Mutating a nanobody against a Kribbella DUF2188 domain-containing protein

The target is a DUF2188 domain-containing protein from Kribbella: MDDVETYYDDGEWKCRWVNGREPFASGTDMSRLIAQGATVAHWYAVDHIIRDADGAIIERNSYRNAGDCSEPLLDSHRKSATPRRASA

The starting nanobody, numbered sequentially rather than by an antibody scheme, is: QVQLVESGGGLVQPGGRLRLSCAASGFTFSDYLMQWYRQSPGTERELVAAIGNDGNRTDYGDSVKGRFTISRDNAKTTVYLEMNSLKPEDTATYYCSAISPRSNYWGRGTQVTVSS

Computed backbone of the complex, before any changes:
Amino acid sequence: MDDVETYYDDGEWKCRWVNGREPFASGTDMSRLIAQGATVAHWYAVDHIIRDADGAIIERNSYRNAGDCSEPLLDSHRKSATPRRASA
Amino acid sequence: QVQLVESGGGLVQPGGRLRLSCAASGFTFSDYLMQWYRQSPGTERELVAAIGNDGNRTDYGDSVKGRFTISRDNAKTTVYLEMNSLKPEDTATYYCSAISPRSNYWGRGTQVTVSS
């Protein structure tokens, strides 16, 4: 349970630790919840899993190795970035 | 016996400033990411600011960036929110929260009212 996911549930976008019991963030704006999840995942050096409203993974960004090429995500620096599919 | 207690809220005129504090106890404070949220009646909770375990990383919601500053003092187990250039739309109950892979905690909130 050490990765972070942004997901849709109960009419809202939420962030939680994967297999965690409760979300640590929620709201109606997908882009804001993606940014919030990315910040936490970055700061804890884990993956950030982004799911669509049906639960399918559409993007996974890894922060596990400091030298990876994924851009660090902060609320002001990544909002509006085009989502990438997580199929790779 | 975990507690997060917010204080420092109040009534202030537009353009004014306030400083909020959140005193924490009952857990290892330096293991937790700390956040400030706010909520007005009839609206959803909005992330205001976040600060990493050691205080070196911060992030802000777009609506408060440049006006609010989050900080923490791990020796005093307290997180702060310095609010400047306050606007009526900043009126809300402000909550602190503590986040880790193990658990999440929420405070009871302190009221901030900005009115002319």

All structures and outcomes here are computed predictions, not experimental measurements.

With Ile99→Val, the binder is expected to bind less tightly. Ile99, in CDR3, lies against the target's Trp17 and Phe24 and hydrogen-bonds through its backbone to Tyr44. Valine is a carbon shorter and might fill that aromatic site less well, but the mutant has no reliable pose to inspect. The starting design remains the incumbent.

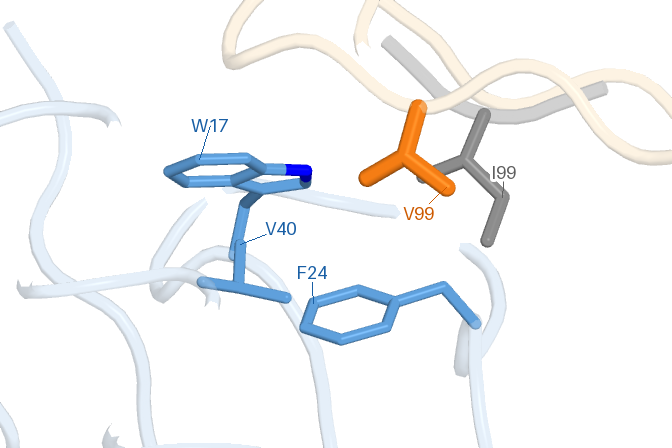
Ile99→Val beside Trp17, Phe24 and Val40, with the old side chain gray, the new one orange and target residues blue. Here and below, any dashes link polar atoms that lie close in one sampled model; some don't hold up in repeat predictions, and the text doesn't count them.

Leu33→Ile/Gly52→Asn may render the binder more potent than the incumbent, by prediction. In CDR1, Ile33 keeps leucine's hydrophobic contacts with the target's helical Val40, Trp43 and Tyr44, and adds a backbone hydrogen bond to Tyr44. In CDR2, Asn52 rests on Trp43, which glycine only grazed. The binder's Tyr37 loses contact with target Ala25, but a closer fit to the helix plausibly outweighs that. Both mutations carry forward.

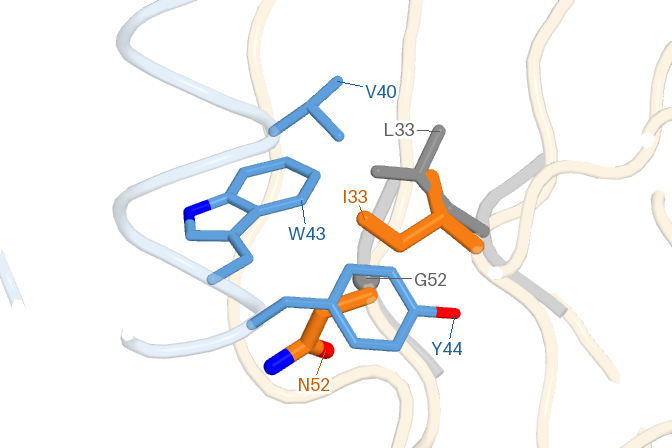
Leu33→Ile/Gly52→Asn with target Val40, Trp43 and Tyr44.

For Ile33→Leu/Arg57→Thr, the predicted change in binding is a large decrease. Ile33 was seated on the target helix and CDR2's Arg57 lay against its Trp43; now the binder cannot be placed with confidence. Undoing the isoleucine and shortening residue 57 could each loosen the hold on the helix, and I cannot separate the two. Neither is kept.

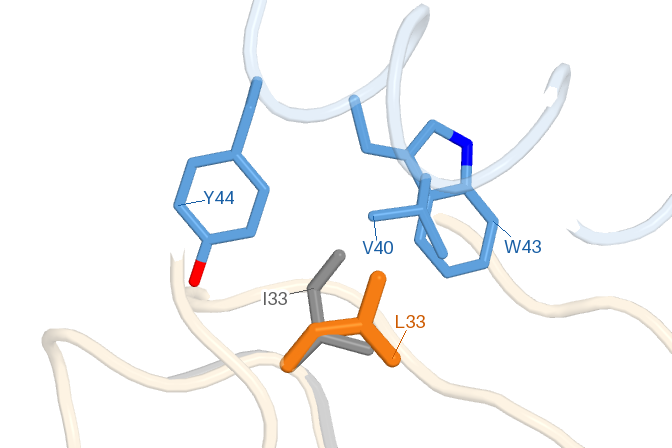
Ile33→Leu, laid onto the earlier design's pose, with target Val40, Trp43 and Tyr44.

Consider Asn52→Gly/Asn104→Ser, which is predicted to leave binding about where it was. Gly52 hardly reaches the target's Trp43. In CDR3, Asn104 hydrogen-bonded to target Trp17 and leaned on Phe24, whereas serine just brushes Phe24. Both asparagines seem dispensable, which hints, without proving it, that Ile33 supplied the earlier gain. The incumbent stands.

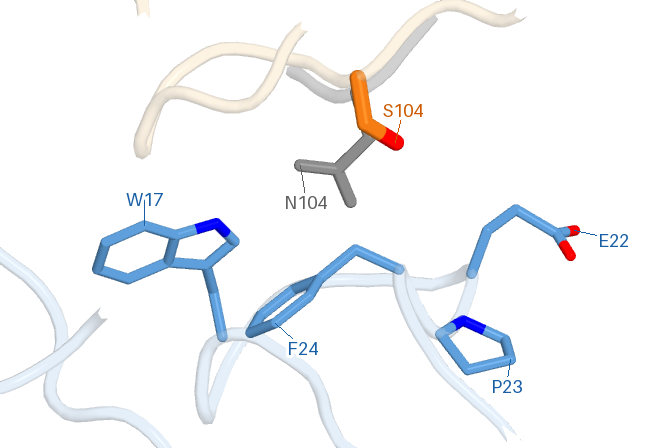
Asn104→Ser with target Trp17, Glu22, Pro23 and Phe24.

As for Ile99→Val, now in a binder carrying Ile33 and Asn52, predicted binding improves. Valine reproduces isoleucine's packing on the target's Trp17 and Phe24 and its backbone bond to Tyr44, so the contacts do not explain the gain. The same mutation hurt the starting design; perhaps the smaller side chain suits only once the neighboring loops sit differently. Val99 joins the incumbent.

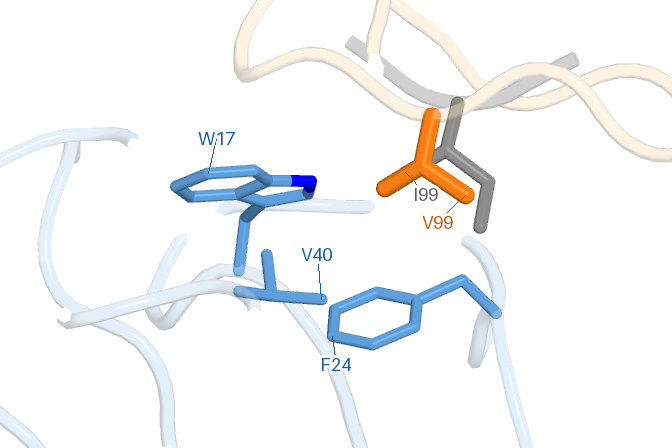
Ile99→Val with target Trp17, Phe24 and Val40.

With Asn53→Arg/Asp59→Thr, both in CDR2, the binder is expected to bind more tightly. Asn53 scarcely met the target's Tyr44, while the longer arginine lies against it and hydrogen-bonds to the backbone of Trp43. Thr59 gives up aspartate's hydrogen bond to target Thr39 but stays on Trp43. The pair also makes the binder more positive, which may suit this acidic target. Both are adopted, with the credit undivided.

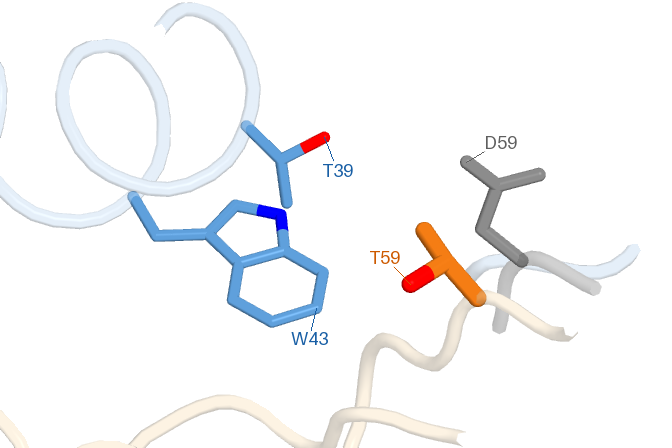
Asp59→Thr with target Thr39 and Trp43.

Asn56→Arg/Arg57→Glu may leave the binder about as potent as the incumbent, as modelled. CDR2 position 56 finds no lasting partner with either side chain. Arg57 touched the target's Trp43 and Pro72; glutamate loses Pro72 but both packs against and hydrogen-bonds to Trp43. Contact with the ring seems to matter more here than charge, although the new arginine next door could be compensating. The pair is set aside.

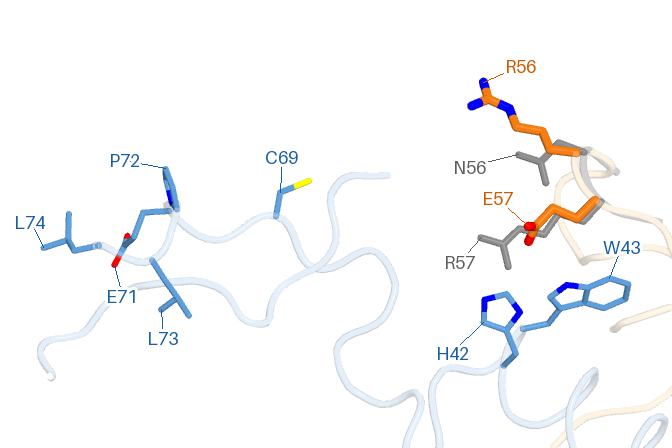
Asn56→Arg/Arg57→Glu with target His42, Trp43 and nearby residues including Glu71 and Pro72.

Ser100→Ala/Asn104→Arg brings a large decrease in computed binding. These CDR3 residues both hydrogen-bonded to the target's Trp17, Ser100 through its backbone, and Asn104 also touched Phe24. No dependable complex emerges for the mutant. Alanine retains the backbone groups, so I suspect either that the serine hydroxyl helps shape the loop or that arginine is too bulky at 104. The incumbent is unchanged.

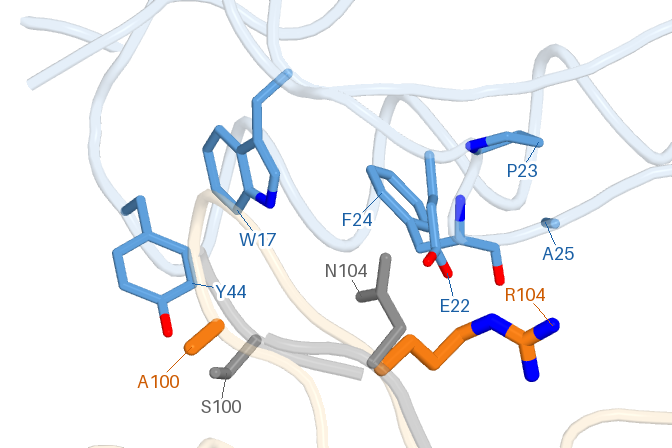
Ser100→Ala/Asn104→Arg with target Trp17, Phe24, Tyr44 and their neighbors.

Take Tyr32→Phe/Ile51→Leu, which is predicted to worsen binding. Before and after, CDR1 residue 32 only skims the target's Tyr44, and CDR2 residue 51 its Trp43. Yet the binder's Ile33 loses its backbone bond to Tyr44, while Asn104 gains a bond to the backbone of target Glu22. These conservative swaps may act indirectly, by shifting the loops, and both are dropped.

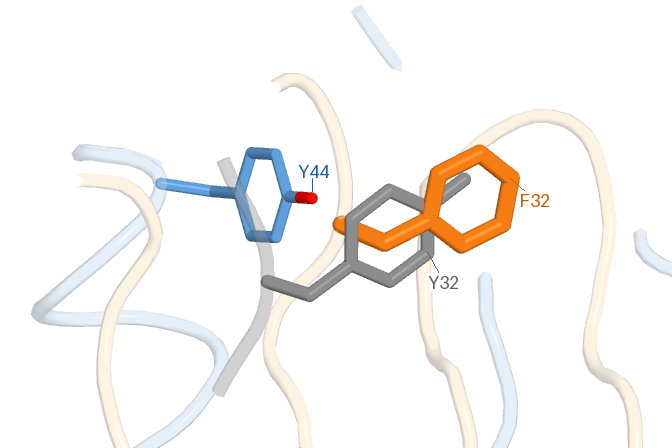
Tyr32→Phe with target Tyr44.

In the case of Asn52→Met, predicted binding suffers badly. Methionine sits on the target's Trp43 as asparagine did, so the contacts offer no explanation. Since glycine and asparagine are both accommodated, my inference is that this position has little room for a long side chain, however well methionine usually pairs with aromatic rings. Asn52 stays.

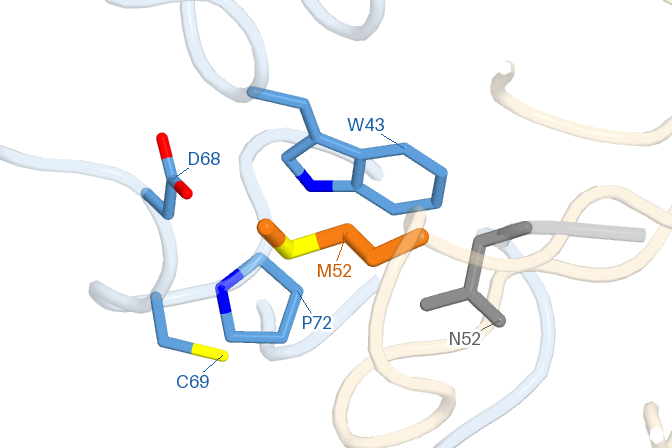
Asn52→Met with target Trp43, Asp68, Cys69 and Pro72.

With Ile33→Pro/Ser100→Gln, the binder is expected to bind far less tightly. Ile33 had packed on the target's Val40, Trp43 and Tyr44, and Ser100 had bonded to Trp17, but the mutant's placement is uncertain. Proline removes a backbone NH and constrains the chain just where it bonds to Tyr44, and glutamine may crowd CDR3. Either could be responsible, and neither carries forward.

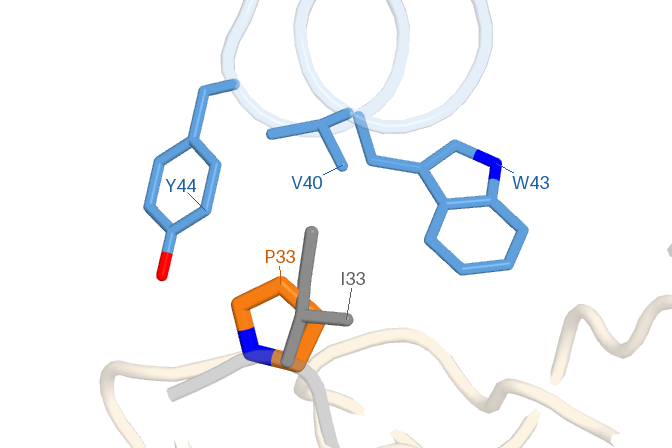
Ile33→Pro, laid onto the earlier design's pose, with target Val40, Trp43 and Tyr44.

Arg53→Gln/Pro101→Leu may make the binder much less potent than the incumbent, according to the prediction. Gln53 still touches the target's Tyr44 but lacks arginine's bond to the Trp43 backbone. In CDR3, Leu101 keeps proline's contacts with target Trp17 and Tyr44 while losing Met1. A missing hydrogen bond and a floppier loop are both plausible costs. The incumbent holds.

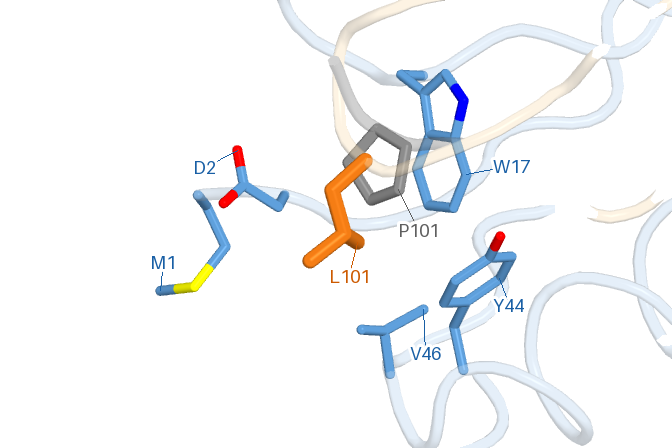
Pro101→Leu with target Met1, Asp2, Trp17, Tyr44 and Val46.

For Asp54→Trp/Arg57→Lys, the computed change in binding is essentially none. Asp54 in CDR2 had no stable partner, whereas tryptophan spreads across the target's Cys69, Ser70, Glu71 and Pro72. Lys57 stays on Trp43 and trades Pro72 for a salt bridge to Asp68, and the binder's Arg53 gains a bond to the Cys69 backbone. This stretch of the target may be too mobile to repay extra contacts. The mutations are not retained.

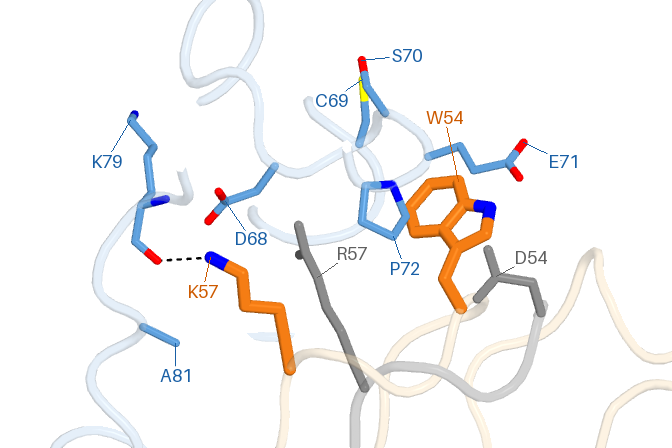
Asp54→Trp/Arg57→Lys with target residues including Asp68, Cys69, Ser70, Glu71 and Pro72.

Consider Thr59→Asp/Pro101→Ile, which is expected to worsen binding greatly. Asp59 remains on the target's Trp43 and recovers the bond to Thr39. Ile101 keeps Trp17 but exchanges Met1 and Tyr44 for Asp2, and the binder's Ile33 loses its backbone bond to Tyr44. Earlier incumbents carried Asp59, so I lean toward the loss of proline and the weakened hold on Tyr44 as the cause, though neither mutation is tested alone. Both are discarded.

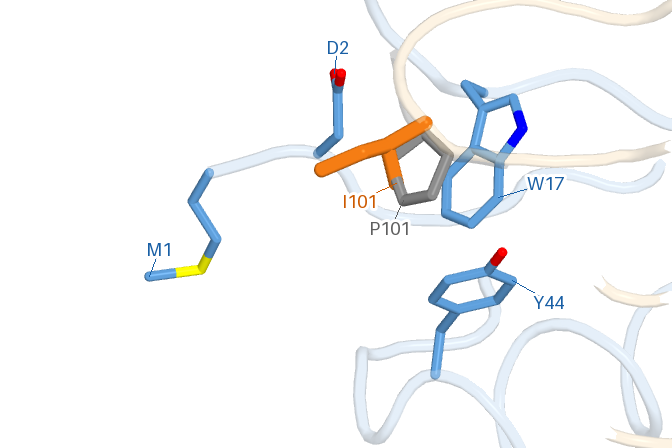
Pro101→Ile with target Met1, Asp2, Trp17 and Tyr44.

On the matter of Ser100→Thr, modelled binding suffers. The backbone bond to the target's Trp17 survives, and the binder's Tyr32 now packs against Tyr44. However, hydrogen bonds disappear from binder Asp31 to target Tyr44, from binder Tyr37 to target Gln36, and from binder Glu44 to the target's Thr28 backbone. The added methyl group seems to nudge the whole binder, so a hydroxyl alone is not enough. Serine stays.

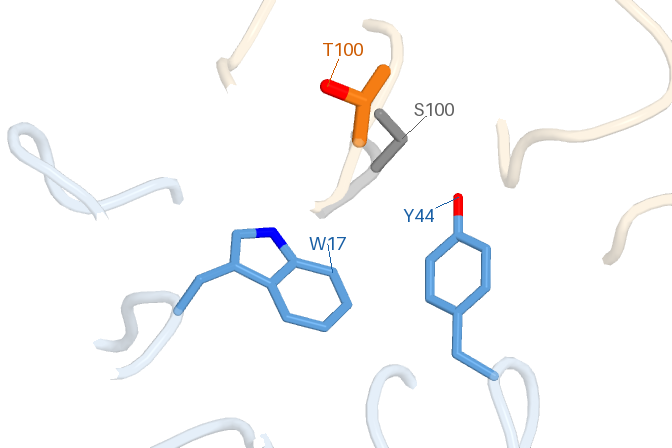
Ser100→Thr with target Trp17 and Tyr44.

With Arg53→Tyr/Thr59→Pro, the binder is expected to bind much more weakly. Arg53 had engaged the target's Tyr44 and the Trp43 backbone, and Thr59 the Trp43 side chain; the mutant yields no trustworthy pose. Tyrosine may be unable to copy arginine's flexible reach, and proline could distort the strand leaving CDR2. The incumbent keeps its place.

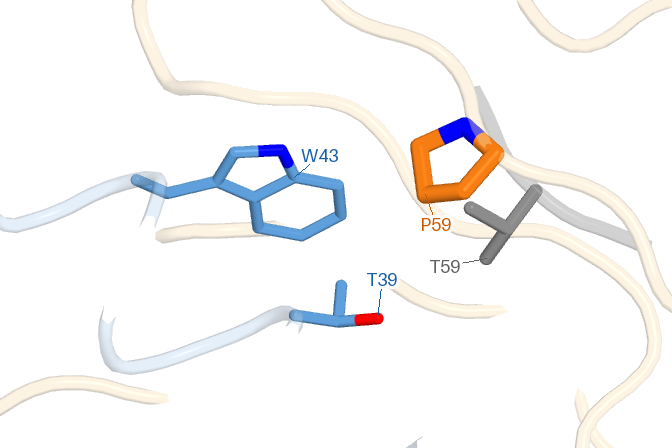
Thr59→Pro with target Thr39 and Trp43.

Pro101→Val/Asn104→Lys may render the binder far less potent than the incumbent, in predicted terms. Pro101 nestled among the target's Met1, Trp17 and Tyr44, with Asn104 against Trp17 and Phe24, and without them the docking is unresolved. This echoes the other designs that replace Pro101 or lengthen residue 104, although each carries a second mutation. Neither change is kept.

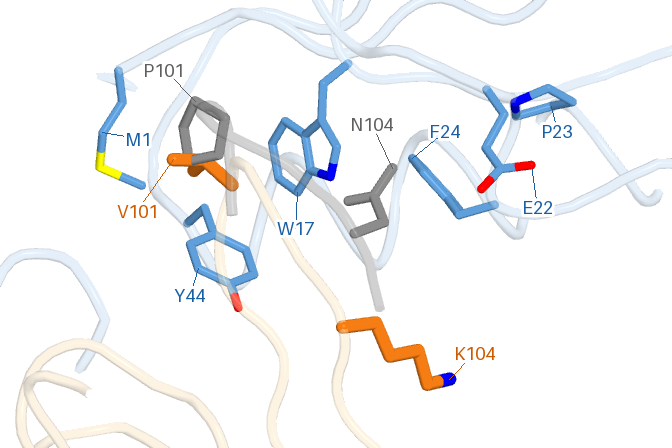
Pro101→Val/Asn104→Lys with target Met1, Trp17, Glu22, Pro23, Phe24 and Tyr44.

The best design overall carries Leu33→Ile/Gly52→Asn/Asn53→Arg/Asp59→Thr/Ile99→Val. It is predicted to bind far better than the start, through a confidently modelled interface.

Its sequence is: QVQLVESGGGLVQPGGRLRLSCAASGFTFSDYIMQWYRQSPGTERELVAAINRDGNRTTYGDSVKGRFTISRDNAKTTVYLEMNSLKPEDTATYYCSAVSPRSNYWGRGTQVTVSS

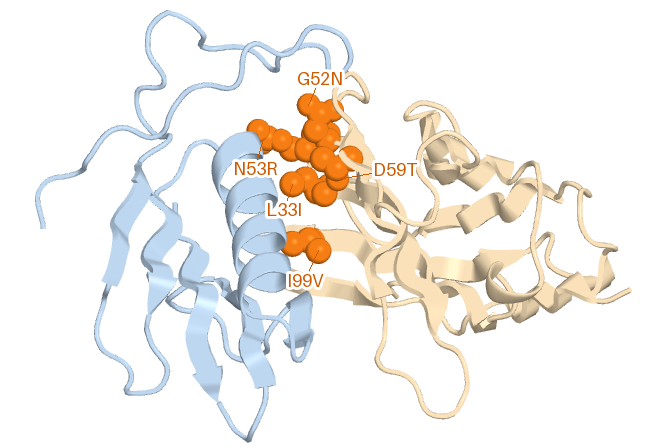
The final complex, with the target pale blue, the binder pale orange and side chains that differ from the start as orange spheres.

The predictions favor a binder that fits closely around the target's aromatic residues, Trp43 and Tyr44 on the helix and Trp17 and Phe24 on the strands. On the helix, they favor a branched hydrophobic isoleucine at binder position 33, backbone bonds from 31 and 33 to Tyr44, small residues at 50 and 52, and Arg53 paired with Thr59. Position 57 accepts either charge in the combinations tried, each keeping contact with Trp43. The binder's framework Tyr37 and Leu47 meet target Gln36, and its Glu44 meets Gly27 and Thr28; these are untested by mutation.

In CDR3, the predictions favor compact side chains: valine at 99 once Ile33 and Asn52 are present, serine at 100, proline at 101, and asparagine or serine at 104. They disfavor methionine at 52 and threonine at 100. On the weaker evidence of paired mutations, they also argue against replacing Pro101 or Arg53, putting proline at 33 or 59, placing long basic residues at 104, or disturbing Tyr32 and Ile51. Extra contacts with the target's Asp68 to Pro72 stretch bring no clear predicted gain.